# A nanobody against a Rogerhendrixvirus nuclease

The target is a nuclease from Rogerhendrixvirus, possibly a single domain of it: MAAPTNEAGLVKQIVVAVKKQYPDSWIMKVHGGPMQVAGIPDLLIVVHGLLIGAEVKHQKPRESEEHARGRATPIQRAQIEKLRKAGATADVVLSAQETLALIEQAIITNQEKRNG

The starting nanobody, numbered sequentially along its chain: QVQLVESGGGLVQAGGSLRLSCAASGSLSGLLEEGWYRQAPGKQRELVATITSDGRINYADSVKGRFTISRDNAKNTVYLQMNSLKPEDTAVYYCRHDIKRGSIKVKYWGQGTQVTVSS

Predicted structure:
């Protein structure tokens, strides 16, 4: 499979990977509009009743991970923090691998809370 | 995904020994730290021993000199050798692996193995 050349291509790859691993997941691609809250993550994912917000950034071929993650705006970072305070899992992701790890983290954390 | 399976627990007399094993399946790429934790009835889960990916080891004060953590990289297995066991060591013992996937840190737990030390 060819590497994605832009963020939209990466988002498509992420959706495919998440549906493959979690076939019963619910996924919404968030598209900005004038009536929408600013900075909402690009993907909202529900797995096992848990909300995961993934702010997707495409790392360009000669770009560092740090620089790519740095393109998350202050408004986007603020929304991530609001989601976390509400009990959801959210972060900036650069790949399908990171997105799947974020989902795994949410599941494991929920299991710890139920057992703890 | 990583799955951890503990084994080696059981019933043992005070002063005895047990060796716990934690076999890991799945990719351990990005491993930061492996460890053993325990939880006695009515108590919070507590750290027993940890070993970082670069080999730094830490023990809880209550087990120093009696317990030894070690790793067999060829078998993807971490061990806890428990000597001079005391009734106070009675607990469910859990294996934990901290693994970094990109920037995301995931904490994997096993299901636990019971250790019971009788007097």
């Amino acid at each position: 499979m060819a590497a994605p050349t832009n963020e939209a291509g990466l988002v498509k790859q992420i959706v495919v990977a998440v549906k493959k691993q979690y076939p019963d997941s619910w996924i919404m691609k968030v598209h900005g509009g004038p009536m929408q809250v600013a900075g909402i993550p690009d993907l909202l994912i529900v797995v096992h009743g848990l909300l995961i917000g993934a702010e997707v950034k495409h790392q360009k071929p000669r770009e560092s991970e740090e620089h790519a993650r740095g393109r998350a705006t202050p408004i986007q970072r603020a929304q991530i923090e609001k989601l976390r305070k509400a009990g959801a899992t959210a972060d900036v992701v650069l790949s399908a691998q990171e997105t799947l790890a974020l989902i795994e983290q949410a599941i494991i954390t929920n299991q710890e809370k139920r057992n703890g | 995904q990583v799955q951890l399976v503990e084994s080696g627990g059981g019933l043992v007399q005070a002063g005895g020994s047990l060796r716990l094993s934690c076999a890991a399946s799945g990719s351990l790429s990005g491993l930061l730290e492996e460890g053993w934790y325990r939880q006695a009835p009515g108590k919070q889960r507590e750290l027993v021993a940890t070993i970082t990916s670069d080999g730094r080891i830490n023990y809880a004060d209550s087990v120093k000199g009696r317990f030894t953590i070690s790793r067999d990289n060829a078998k993807n297995t971490v061990y806890l050798q428990m000597n001079s066991l005391k009734p106070e060591d009675t607990a469910v013992y859990y294996c934990r692996h901290d693994i970094k996937r990109g920037s995301i840190k995931v904490k994997y737990w096993g299901q636990g193995t019971q250790v019971t030390v009788s007097s």

All structures and binding outcomes here come from computation, and none has been measured.

## CDR3 along the target's helices

The first mutant combines K105Q, V106A and Y108S, and predicted affinity decreases sharply from the starting design, our initial reference. Originally, binder Val106 rests on target Ala101, while binder Tyr108 hydrogen-bonds to target Glu104 and touches Ile108. The smaller side chains may give up this support, but the mutant cannot be placed reliably.

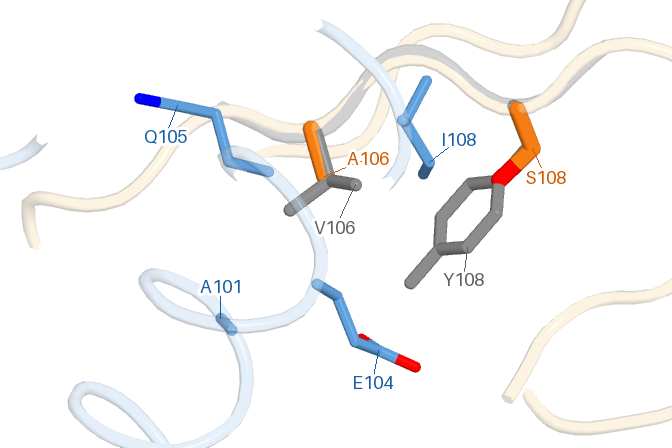
V106A and Y108S, laid onto the earlier pose near Ala101, Glu104 and Ile108, with old side chains gray, new ones orange and target residues blue. Dashes in these pictures mark polar contacts in a single prediction; some don't hold up in repeat predictions, and the text doesn't count them.

With G102N and S103P, predicted affinity also decreases steeply. Binder Ser103 normally hydrogen-bonds to target Arg69 and, through its backbone, to Glu98. Proline lacks both a hydroxyl and a backbone NH, and replacing glycine restricts the loop further. Either change could explain why no dependable binding mode emerges.

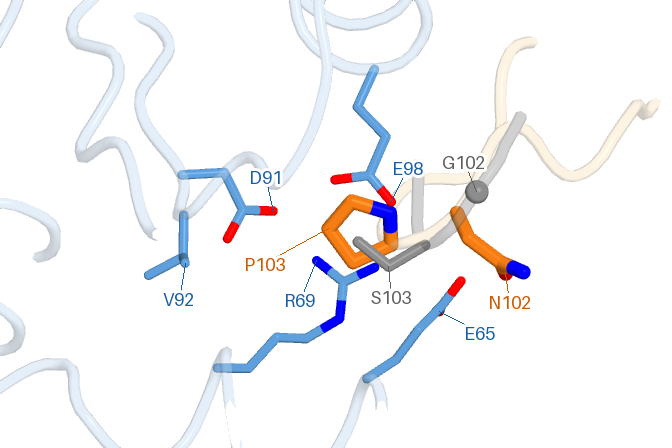
G102N and S103P, laid onto the earlier pose near target Glu65, Arg69 and Glu98.

Together, R101K, S103N and Y108R increase predicted affinity, giving a new reference. Binder Arg108 forms a salt bridge with target Glu104, where tyrosine offered a hydrogen bond. Binder Lys101 reaches target Glu98 as well as Ala101, while Asn103 leans on target Arg69 without serine's hydrogen bonds. The binder's Lys105 backbone also bonds to target Gln105. Credit cannot be divided among the mutations.

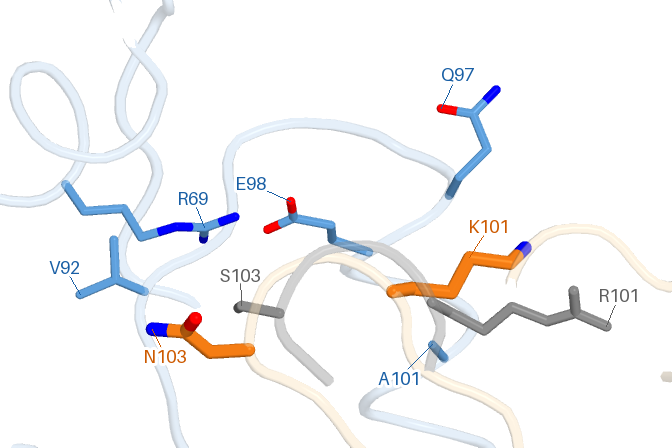
R101K and S103N beside target Arg69, Glu98 and Ala101.

Adding K101V and K105S increases predicted affinity again, and this mutant becomes the reference. Binder Val101 keeps lysine's contacts with target Glu98 and Ala101 and adds Gln97. Binder Ser105 retains the backbone hydrogen bond to target Gln105. Neither site appears to need a long, positively charged side chain.

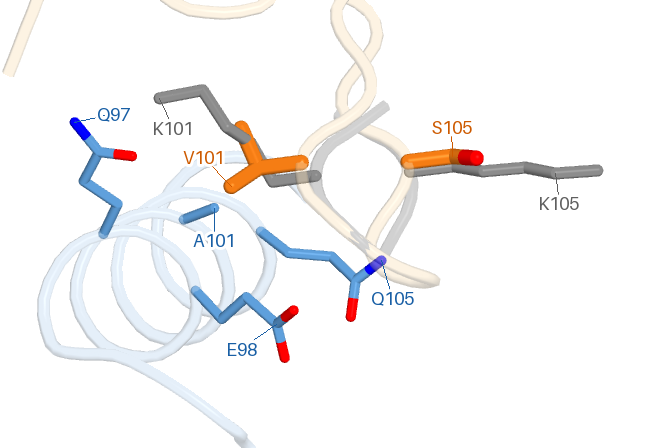
K101V and K105S with target Gln97, Glu98, Ala101 and Gln105.

## Around target Glu104 and Ile108

R108N alone causes a large decrease in predicted affinity. Binder Asn108 touches target Ile108, but it is short and neutral, and the salt bridge to Glu104 disappears. This single mutation suggests that the charge pair matters greatly.

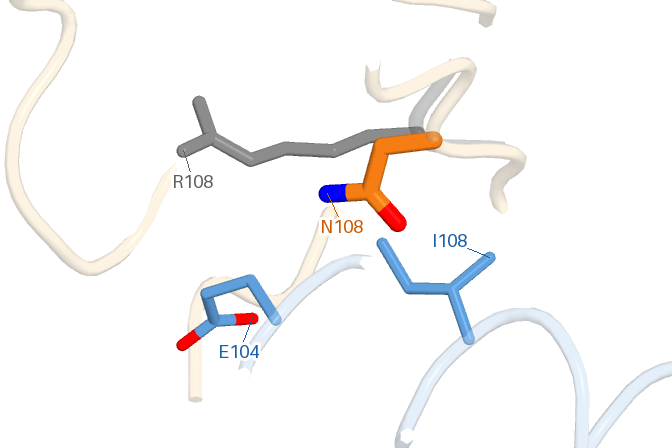
R108N next to target Glu104 and Ile108.

Predicted affinity is essentially unchanged by V106T, so the reference keeps valine. Threonine is similar in shape but carries a hydroxyl. It contacts target Ile108 in place of Glu104 and Gln105, apparently an even trade.

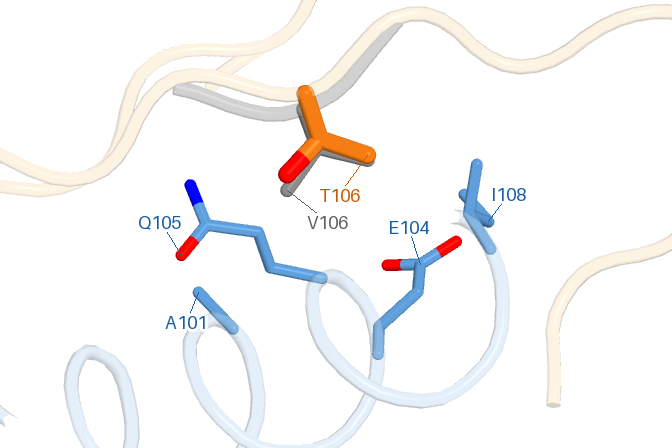
V106T among target Ala101, Glu104, Gln105 and Ile108.

## The loop near target Arg69 and Glu98

G102A decreases predicted affinity. Binder Gly102 only grazes target Glu65, Arg69 and Glu98. Alanine settles against Glu98, but the neighboring binder Asn103 loses contact with Arg69. Glycine may permit a backbone shape that even a methyl group disturbs.

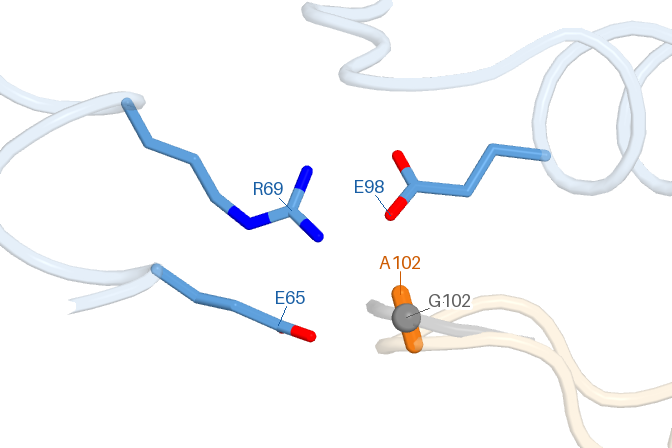
G102A facing target Glu65, Arg69 and Glu98.

The pair V101Y and K107M also brings a decrease in predicted affinity. Binder Tyr101 meets the same target residues as valine, namely Gln97, Glu98 and Ala101. Binder Met107 skims target Ile108 and lacks lysine's faint contact with Glu112. These small differences do not clearly explain the result.

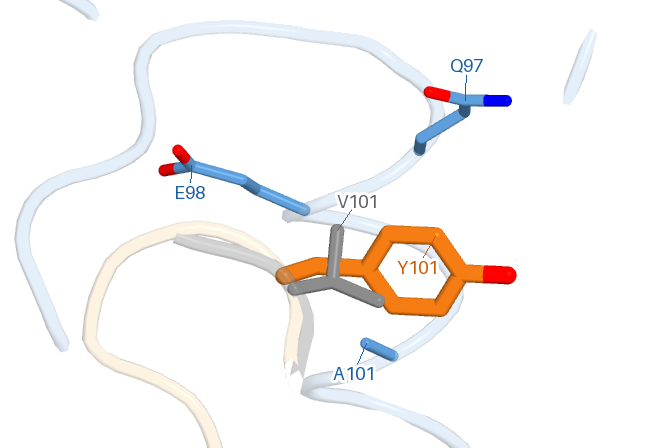
V101Y against target Gln97, Glu98 and Ala101.

Under G102D, predicted affinity decreases drastically. The model cannot settle on a position for this binder. Aspartate would remove glycine's flexibility and bring negative charge near target Glu65 and Glu98, which may be why it fares worse than alanine.

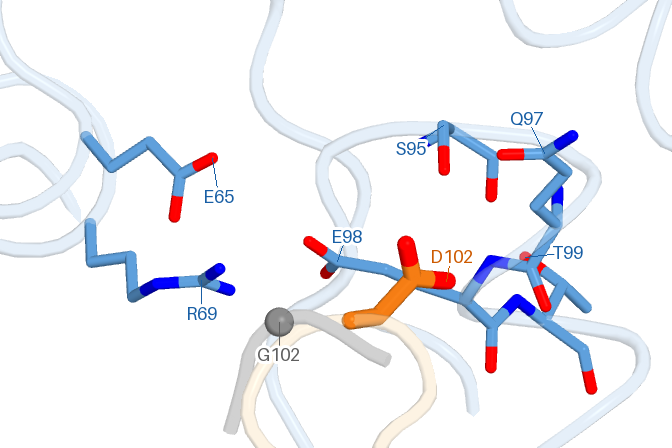
G102D, laid onto the earlier pose near target Glu65, Arg69 and Glu98.

## The middle of CDR3 and target Gln105

Combining N103F, S105P and V106I decreases predicted affinity. Binder Phe103 still lies against target Arg69, and Pro105 preserves the backbone bond to target Gln105. Binder Ile106 exchanges target Gln105 for Ala101. With so much retained, the contacts offer no clear cause.

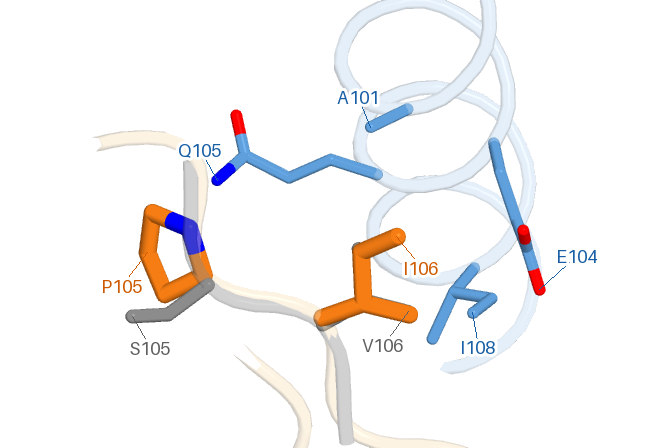
S105P and V106I near target Ala101, Glu104 and Gln105.

When V106I is paired with N103D instead, predicted affinity holds about level and the reference stands. Binder Asp103 gains a salt bridge to target Arg69, and Ile106 adds target Ala101 to valine's contacts. Extra contacts need not pay off: here the cost of drawing charged groups out of water might cancel the benefit.

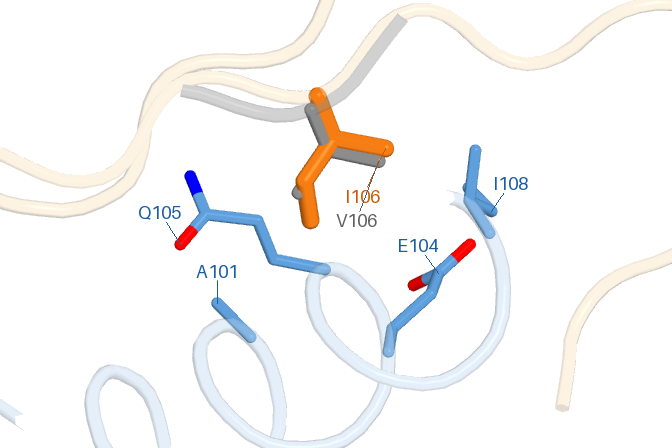
V106I alongside target Ala101, Glu104 and Gln105.

A decrease in predicted affinity follows I104V with S105T. Binder Val104, one carbon smaller than isoleucine, keeps target Ala101 and Leu102 but no longer reaches Gln105. Binder Thr105 loses the backbone bond to target Gln105. New hydrogen bonds from binder Lys107 and Trp109 evidently do not compensate.

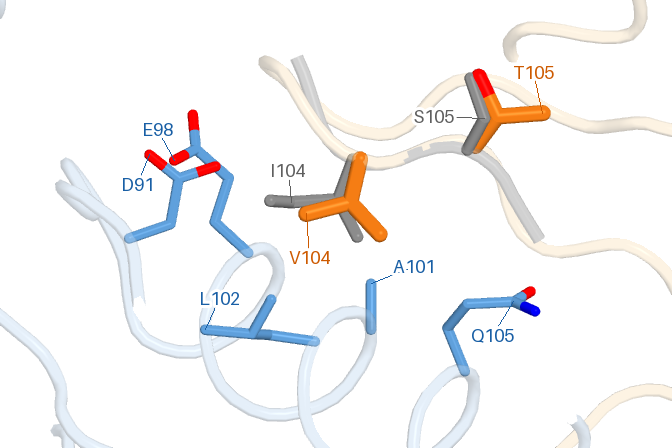
I104V and S105T with target Ala101, Leu102 and Gln105.

V106L increases predicted affinity and is carried forward in the reference. Where valine touched target Glu104 and Gln105, leucine also spans Ala101 and Ile108. Its longer nonpolar side chain seems to cover this helix face better than valine or threonine does.

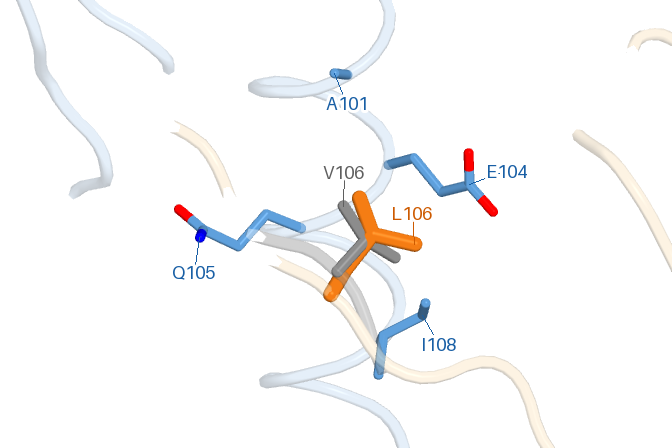
V106L across target Ala101, Glu104, Gln105 and Ile108.

## Both ends of the target's Gln97 to Ile108 helix

Predicted affinity decreases greatly with V101P. Binder Pro101 keeps target Ala101 but loses Gln97 and Glu98, and binder Leu106 slips off target Ile108. That distant loss suggests proline's rigid ring reshapes the loop.

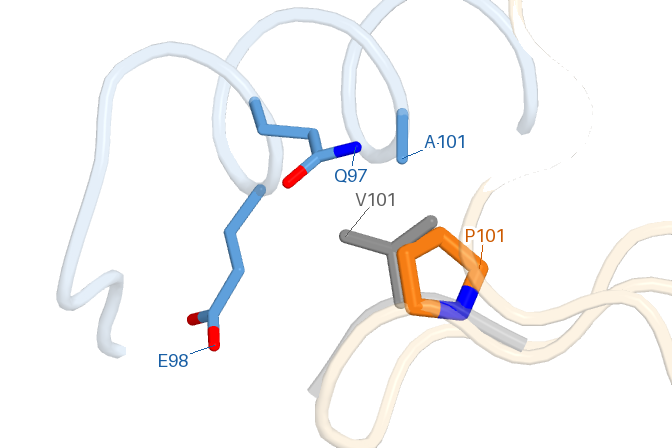
V101P near target Gln97, Glu98 and Ala101.

For S29T, G102N and N103A together, predicted affinity decreases. Binder Thr29, in CDR1, makes firmer contact with target Gln97, and Asn102 touches target Glu65 and hydrogen-bonds to Glu98. Binder Ala103, however, only brushes target Arg69. Losing either that contact or glycine's flexibility could outweigh the gains.

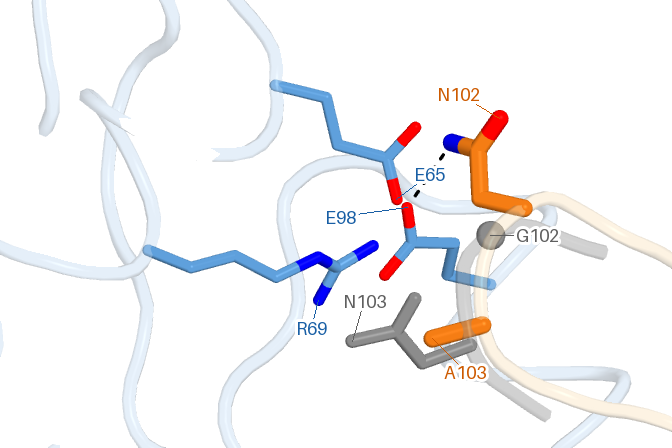
G102N and N103A beside target Glu65, Arg69 and Glu98.

I104L decreases predicted affinity, although it only moves a branch point. Binder Ile104 nestles against target Glu98, Ala101, Leu102 and Gln105, whereas leucine keeps just Ala101 and Gln105. The binder's Ser105 backbone bond and its Leu106 contact with target Ile108 also vanish. Shape appears to matter here as well as hydrophobicity.

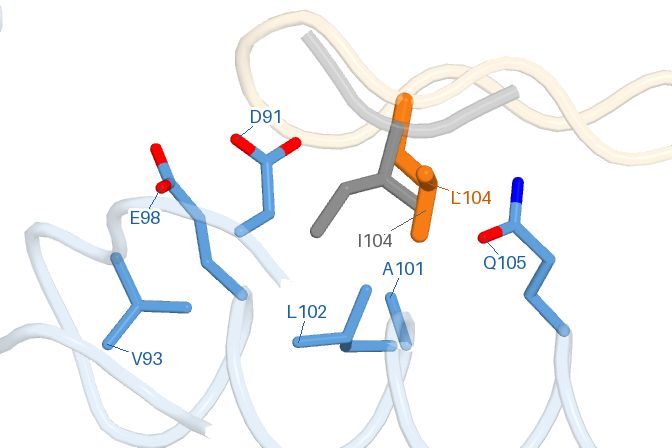
I104L among target Glu98, Ala101, Leu102 and Gln105.

S105G with L106R produces a steep decrease in predicted affinity, and no trustworthy complex is obtained. Arginine would put a charge where binder Leu106 covers target Ala101 and Ile108. Glycine might also loosen the backbone that bonds to target Gln105.

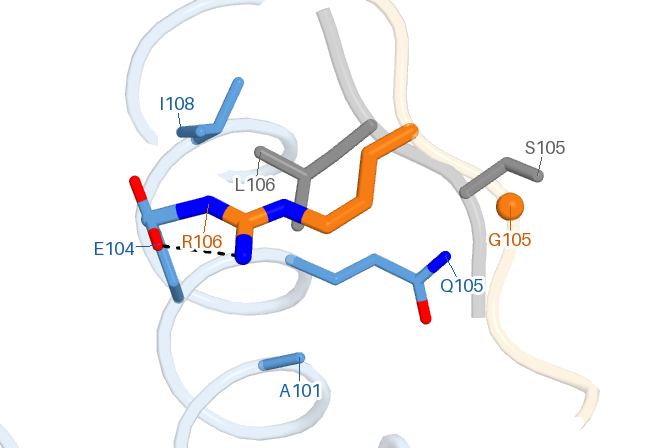
S105G and L106R near target Ala101, Glu104, Gln105 and Ile108.

The mutant carrying V101E, S105N and R108M shows decreased predicted affinity. Binder Glu101 keeps valine's contacts but brings like charge beside target Glu98. Binder Asn105 loses the backbone bond to target Gln105, and Met108 cannot form the salt bridge with target Glu104. A new backbone bond from binder Val2 to Glu104 does not appear to offset these changes.

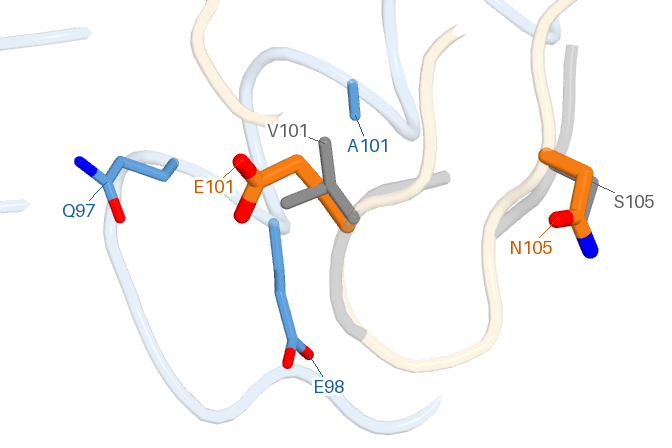
V101E and S105N, with target Gln97, Glu98 and Ala101.

With N103T and L106T, predicted affinity decreases. Binder Thr103 maintains contact with target Arg69, but Thr106 holds only target Glu104 and Ile108, giving up Ala101 and Gln105. This fits threonine's earlier resemblance to valine, although N103T may contribute too.

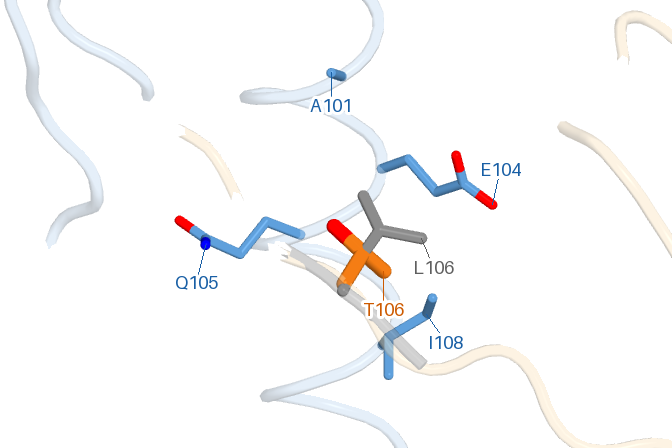
L106T against target Ala101, Glu104, Gln105 and Ile108.

## The interface as a whole

The best design is the reference established by V106L. It differs from the start by R101V, S103N, K105S, V106L and Y108R. Its predicted affinity is far higher, and the modelled interface is moderately confident.

Its sequence is: QVQLVESGGGLVQAGGSLRLSCAASGSLSGLLEEGWYRQAPGKQRELVATITSDGRINYADSVKGRFTISRDNAKNTVYLQMNSLKPEDTAVYYCRHDIKVGNISLKRWGQGTQVTVSS

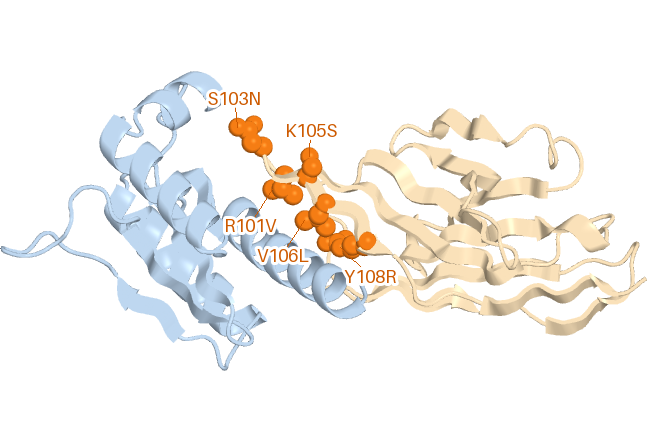
The final complex, with the target pale blue, the binder pale orange and side chains that differ from the start as orange spheres.

The predictions favor a CDR3 that lays nonpolar side chains along the target's helix. On the binder, that means valine at 101 against target Gln97, Glu98 and Ala101, isoleucine at 104 reaching target Leu102, and leucine at 106 spanning target Ala101 to Ile108. They also favor binder Arg108 paired with target Glu104, and a backbone hydrogen bond from binder position 105 to target Gln105, which serine supports. Binder position 102 does best as glycine, while 103 seems more tolerant, with asparagine or aspartate against target Arg69.

The clearest changes to avoid in the binder are proline at 101, aspartate or even alanine at 102, leucine at 104, and a short neutral residue such as asparagine at 108. Proline at 103 and arginine at 106 are also suspect, though each was tried only alongside another mutation.